Target, an F-box domain-containing protein from pithoviruses: MFGTLVLETICLCSSPMQLFFLHRTSSCFQRIISSEGFWKRKFVQDNLMQIPLIRQDYVWAWIAEYNKRKRAKMALTKFKSNSGKHGLEEKKILSLEEVNSLGILDVVPLYSSYHCELNFYRYKGEYYYVVNVVKKVDRQPGMFYSDTKRYHGYRKDLSRKDFYNLLFLYYYRLC

Starting minibinder, 76 residues: MRLTRAELAALARGEKSIDDVDVEPGDDPFLVEFLRKLFSLPEEQDDPDDIQAILDEQEAEMRELARRHGVDVDFS

The two are predicted to dock like this:
Amino acid sequence: MFGTLVLETICLCSSPMQLFFLHRTSSCFQRIISSEGFWKRKFVQDNLMQIPLIRQDYVWAWIAEYNKRKRAKMALTKFKSNSGKHGLEEKKILSLEEVNSLGILDVVPLYSSYHCELNFYRYKGEYYYVVNVVKKVDRQPGMFYSDTKRYHGYRKDLSRKDFYNLLFLYYYRLC
Amino acid sequence: MRLTRAELAALARGEKSIDDVDVEPGDDPFLVEFLRKLFSLPEEQDDPDDIQAILDEQEAEMRELARRHGVDVDFS
């Protein structure tokens, strides 16, 4: 059989289908592909760590997580290629809990009535990336449409990296 | 032969053929054939019955390959 370094290298360069094949065909590969350490390296290598890693209990669950993140990354890539000349056509809504899990906000109220809105603007040839923490006022009997004011918490300007990680999380949630 | 990580990645993506890798005296012929079989697996199939049949056939071919080269691969 091959040395451990060769085995791990083969696994790291393998697709999800190839990994599933290797996992079922050899106990040596099975041990590597079943480990959390291998998957951490695989996700780092393949640039799928935009959100924290969540431990999975078995190989097909790791493969499903990998594929879910890959789909989110493809959606993010499509956004990058298409949005260079346009802002967001519709707001991207994330829960406060989701955004807080990434540690991007400095001070975050822990109320369930707040959510986050991702915004992307072009102004004077520059791109601005923003998250707004907003309390949404629920409709109540007798409220006119013009009375639905949004209670603003605060705005935070984001680095491009932080904005893209939040956008990845948005697409990841939809998968 | 000693494959670099970059060469393995290129083989996995189909950007390089295993036939383009220089095989030298002292290279492990089982490794070369194993990589050829592994990287010829289709990356995607829509029909789950076809996927299972492909995987079963490849496993059988891999077991026979290991037997011919006298390599102990502990298939389970």

The site was a largely helical surface near the target's N-terminus, with hydrophobic Phe2, Ile10, Phe21, Leu22 and Phe29 alongside polar Gln18 and Arg24. The binder met it with three helices and a C-terminal tail. All structures and binding effects here were computed, and none was observed experimentally.

Ala9Pro + Phe34Met + Leu38Gln + Phe39Leu ranked far below the starting design, the first baseline. No reliable complex emerged. In helix 2, Phe34 had rested on target Phe2, Leu22 and Phe29, and Leu38 on target Gln18, Phe21 and Leu22. A polar glutamine may have suited this greasy surface poorly, and proline could have distorted helix 1.

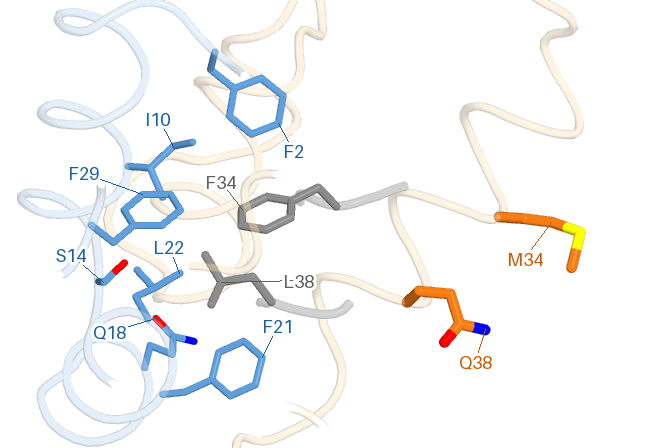
Leu38Gln and Phe34Met overlaid on the baseline pose near target Phe2, Phe21 and Leu22, with old side chains gray, new ones orange and target residues blue. Throughout, dashed lines are the polar contacts of just the one model drawn; the text counts only contacts that most of the models share.

With Leu8Met + Leu35Ala + Leu38Met + Val73Thr, computed binding went down sharply. The binder's placement became uncertain. Leu8 had touched target Thr9 and Cys13, Leu35 target Ile10, and Val73 target Met1. Shortening Leu35 and making position 73 more polar probably thinned the hydrophobic cover.

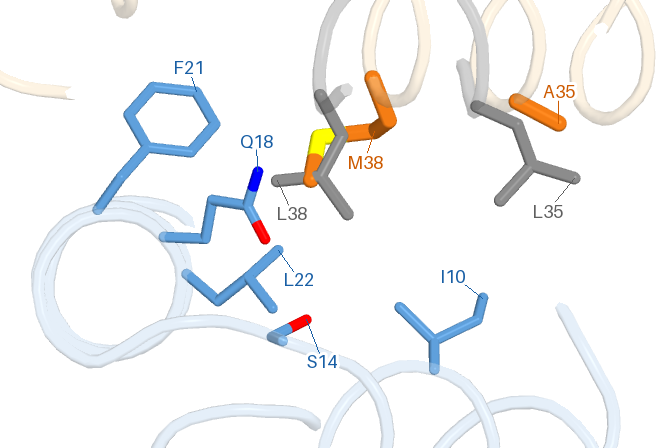
Leu38Met and Leu35Ala overlaid on the baseline pose beside target Ile10, Gln18, Phe21 and Leu22.

Ala9Ser + Ala12Val + Leu55Ile + Asp56Glu scored below the baseline. Both alanines had only grazed target Cys13. In helix 3, Leu55 had lain against target Phe20, Phe21 and Arg24, and Asp56 had formed a salt bridge with that arginine. Without a dependable model, the contacts could not explain the decline.

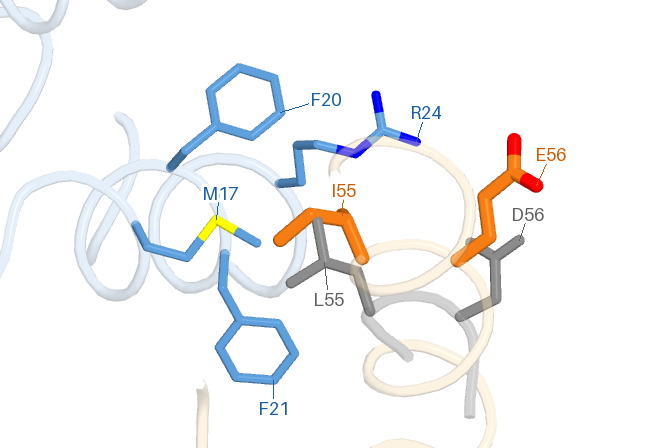
Leu55Ile and Asp56Glu beside target Met17, Phe20, Phe21 and Arg24.

For Ala12His + Glu59Ala + Ser76Gln the predicted effect was positive, and this became the baseline. His12, in helix 1, reached much further than alanine, contacting target Cys13, Ser14 and Ser15 and hydrogen bonding to the backbone of Cys13 and Ser15. Its polar ring plausibly suited this loop's exposed backbone. Ala59 gave up a salt bridge to target Arg24 but sat against that residue and Phe21, while Gln76 remained peripheral. Histidine's share of the gain was not isolated.

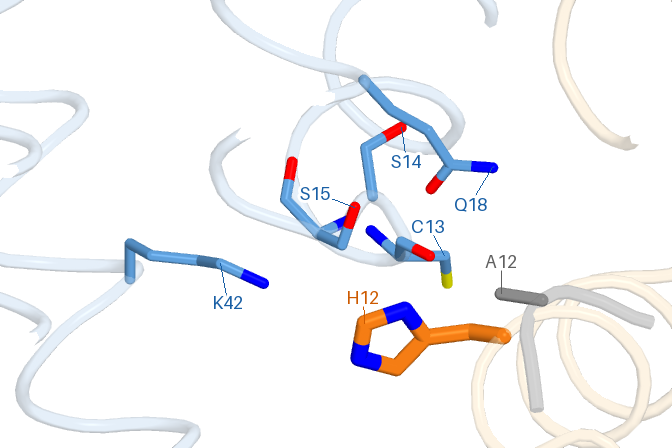
Ala12His near target Cys13, Ser14, Ser15 and Gln18.

Leu38Ile + Glu43Tyr + Leu55Ile ranked much lower. The binder shifted on the target. Ile38 retained target Gln18 and Phe21 but lost Leu22, Ile55 traded target Met17 for Phe21, and Tyr43 only brushed target Ser15. His12 also slipped off target Ser14 and Ser15. Branching close to the backbone at position 38 may have altered how helix 2 was seated.

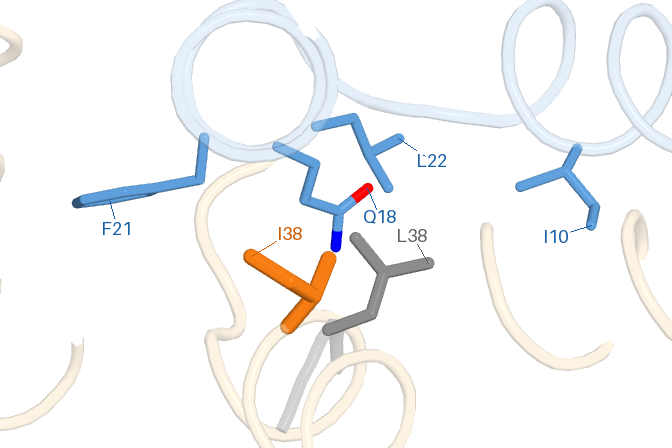
Leu38Ile among target Ile10, Gln18, Phe21 and Leu22.

Phe30Tyr + Leu41Lys + Glu43Met had a strongly negative predicted effect. No arrangement could be trusted. Phe30 had touched target Met1, and Glu43 had hardly reached target Met17. Leu41, in the loop after helix 2, had covered target Gln18 and Phe21, where a partly buried lysine charge would probably be costly.

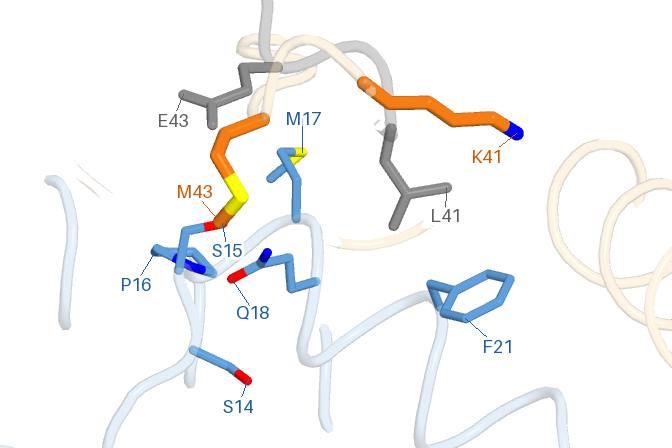
Leu41Lys and Glu43Met overlaid on the baseline pose near target Met17, Gln18 and Phe21.

Phe30Val + Leu38Thr + Ala59Gln scored far below the baseline. The complex was again unresolved. Valine removed the ring beside target Met1, and glutamine added polar bulk by target Phe21 and Arg24. Threonine, shorter and more polar than leucine, seemed unlikely to fill the space by target Phe21 and Leu22.

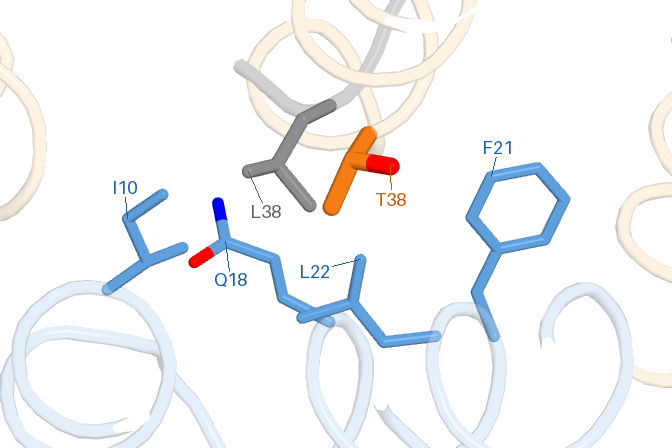
Leu38Thr beside target Ile10, Gln18, Phe21 and Leu22.

Computed binding went up with Phe30Tyr + Glu43Met + Leu55Ile, and all three were carried forward. Tyr30 lay against target Phe2 instead of Met1, and Met43 made a nonpolar contact with target Met17. Ile55 kept target Met17 and Phe20 while adding Phe21 and Arg24. Phe34 and Leu35 also picked up target Ile10. Each substitution had already appeared in a lower-ranking variant, which cast suspicion on earlier companions such as Leu41Lys and Leu38Ile, although the combination itself may have mattered.

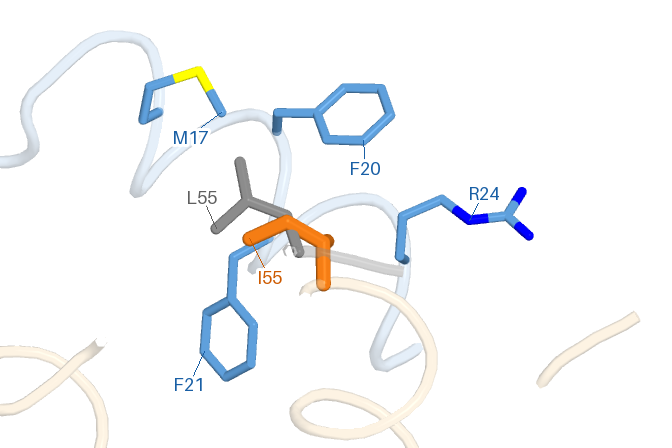
Leu55Ile against target Met17, Phe20, Phe21 and Arg24.

Arg5Ile + Tyr30Leu + Met62Trp sent computed binding steeply down. There was no credible docked structure. Arg5 in helix 1 had touched target Thr9 and hydrogen bonded to target Gln45, a bond isoleucine's side chain could not make. Leucine removed the ring beside target Phe2, and tryptophan may have been too large where Met62 had met target Phe21 and Thr25.

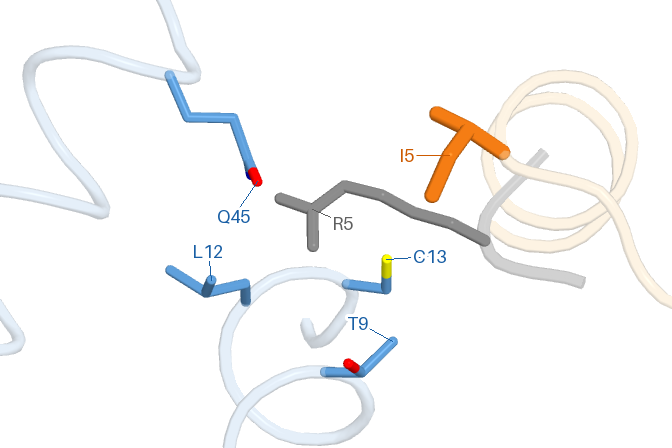
Arg5Ile overlaid on the baseline pose near target Thr9, Cys13 and Gln45.

Tyr30Val + Gln52Glu + Ile55Leu + Phe75Leu ranked far lower. Its position on the target was ill defined. Two aromatic rings were gone: Tyr30 from target Phe2, and the tail's Phe75 from target Arg24, Thr25 and Ser26. Glu52 also put a charge where glutamine had touched target Phe20. Any of these could have contributed.

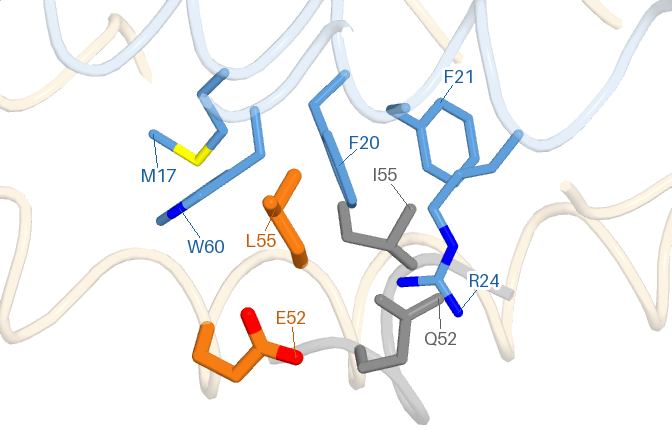
Ile55Leu and Gln52Glu near target Met17, Phe20, Phe21 and Arg24.

Ile18Leu + Lys37Val + Asp50Arg + Gln58Phe scored above the baseline and replaced it. Positions 18, 37 and 50 had no consistent target contact before or after. In helix 3, Gln58 had touched only target Phe21, whereas Phe58 spanned Phe21, Leu22 and Thr25. Pro42 and Ile54 also closed on target Phe21, and the backbone hydrogen bond to target Gln18 passed from Leu38 to Leu41. An aromatic ring on this hydrophobic patch was the likeliest explanation, though indirect effects of the other substitutions remained possible.

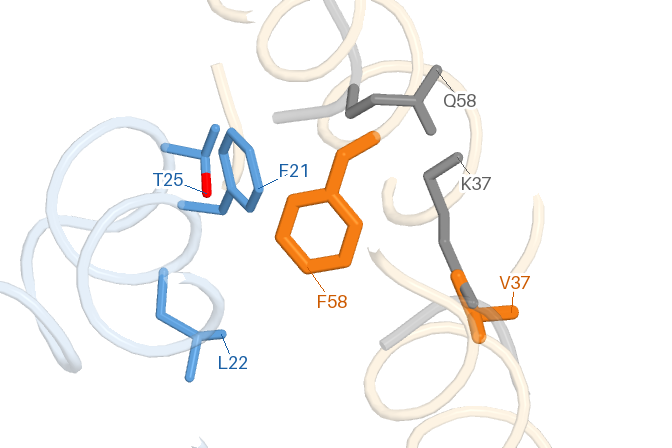
Gln58Phe and Lys37Val with target Phe21, Leu22 and Thr25.

The predicted effect of Arg5Trp + Asp28Trp + Phe34Tyr was heavily negative. No convincing complex formed. Trp5 replaced the arginine bonded to target Gln45, and Trp28 added bulk at a loop position that had scarcely reached target Phe2. Phe34 had nestled among target Phe2, Ile10 and Phe29, where a tyrosine hydroxyl might have lacked room or a partner.

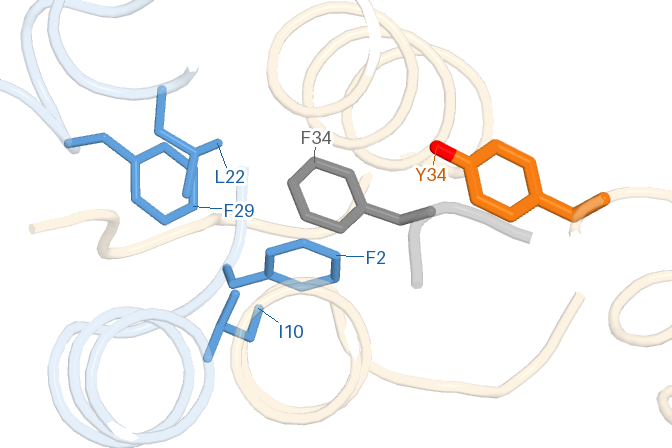
Phe34Tyr overlaid on the baseline pose among target Phe2, Ile10, Leu22 and Phe29.

His12Ala + Phe34Ile + Met43Lys fell well below the baseline in the ranking. The binding geometry could not be established. Alanine could not reproduce the hydrogen bonds from His12 to target Gln18 and the Cys13 backbone, and isoleucine probably underfilled the site between target Phe2 and Phe29. Met43 had by then been only a marginal contact.

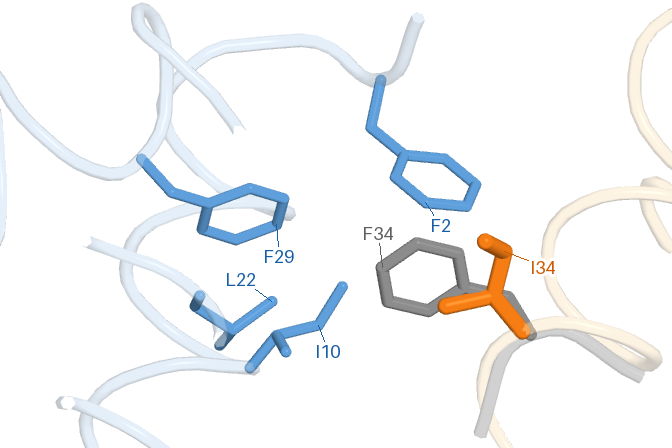
Phe34Ile overlaid on the baseline pose among target Phe2, Ile10, Leu22 and Phe29.

Under Tyr30Val + Ile55Leu + Gln76Asp, computed binding dropped a long way. Val30 still touched target Phe2, and Leu55 still touched target Phe21 and Arg24. The clearest losses were in the tail: Asp76 lacked the backbone hydrogen bond that Gln76 had made with target Thr25, Asp72 lost its backbone bond to target Met1, and Asp74 let go of target Ser26. Another negative charge in an already acidic tail may have loosened it.

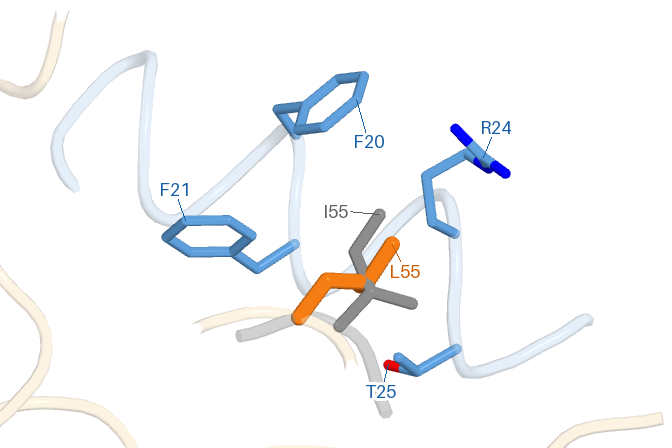
Ile55Leu near target Phe20, Phe21, Arg24 and Thr25.

Phe34Met + Asp74Glu + Gln76Arg also ranked far lower. The model gave no trustworthy placement. Asp74 had hydrogen bonded to target Ser26 and Ser27 and to the backbone of Ser27 and Cys28, a compact network that the longer glutamate may have overshot. Methionine removed the ring beside target Phe2 and Phe29, and arginine replaced the residue anchored at target Thr25.

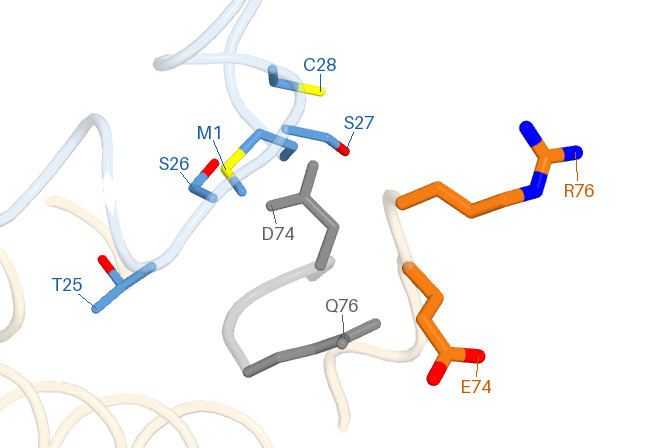
Asp74Glu and Gln76Arg overlaid on the baseline pose near target Thr25, Ser26, Ser27 and Cys28.

The best design carried Ala12His + Ile18Leu + Phe30Tyr + Lys37Val + Glu43Met + Asp50Arg + Leu55Ile + Gln58Phe + Glu59Ala + Ser76Gln. It ranked far above the start, with a confidently predicted interface.

Final sequence: MRLTRAELAALHRGEKSLDDVDVEPGDDPYLVEFLRVLFSLPMEQDDPDRIQAIIDEFAAEMRELARRHGVDVDFQ

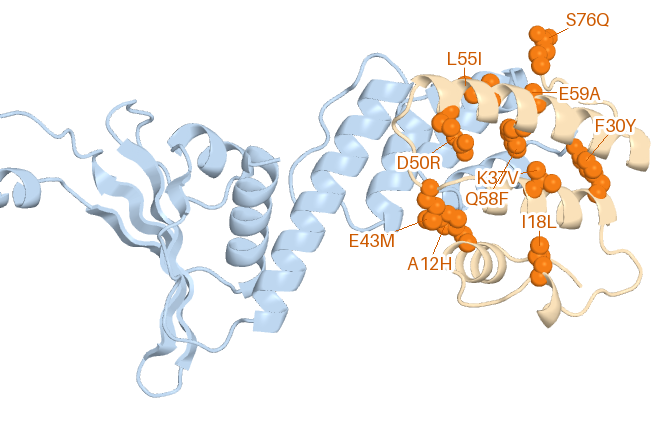
The whole final complex, with the target pale blue, the binder pale orange and side chains that differ from the start as orange spheres.

The predictions favored a hydrophobic center, although no substitution was tested alone. Binder Phe34 and Tyr30 supplied aromatic rings at target Phe2, with Phe34 also reaching Ile10 and Phe29. Leu35 and Leu38 covered target Ile10 and Leu22, while Leu41, Ile55 and Phe58 surrounded target Phe21. At the edges, the models favored polar groups of the right reach: Arg5 for target Gln45, His12 for target Cys13 to Gln18, and a short Asp74 for target Ser26 to Cys28. Phe75 and the backbone bonds of Asp72 and Gln76 helped secure the tail. Every variant that replaced Phe34 or Leu38 ranked far lower, even with similar side chains. The predictions also argued, less firmly, against a charge at binder position 41, smaller nonaromatic residues at 30, and changes that disturb the hydrogen bonds of helix 1 or the tail.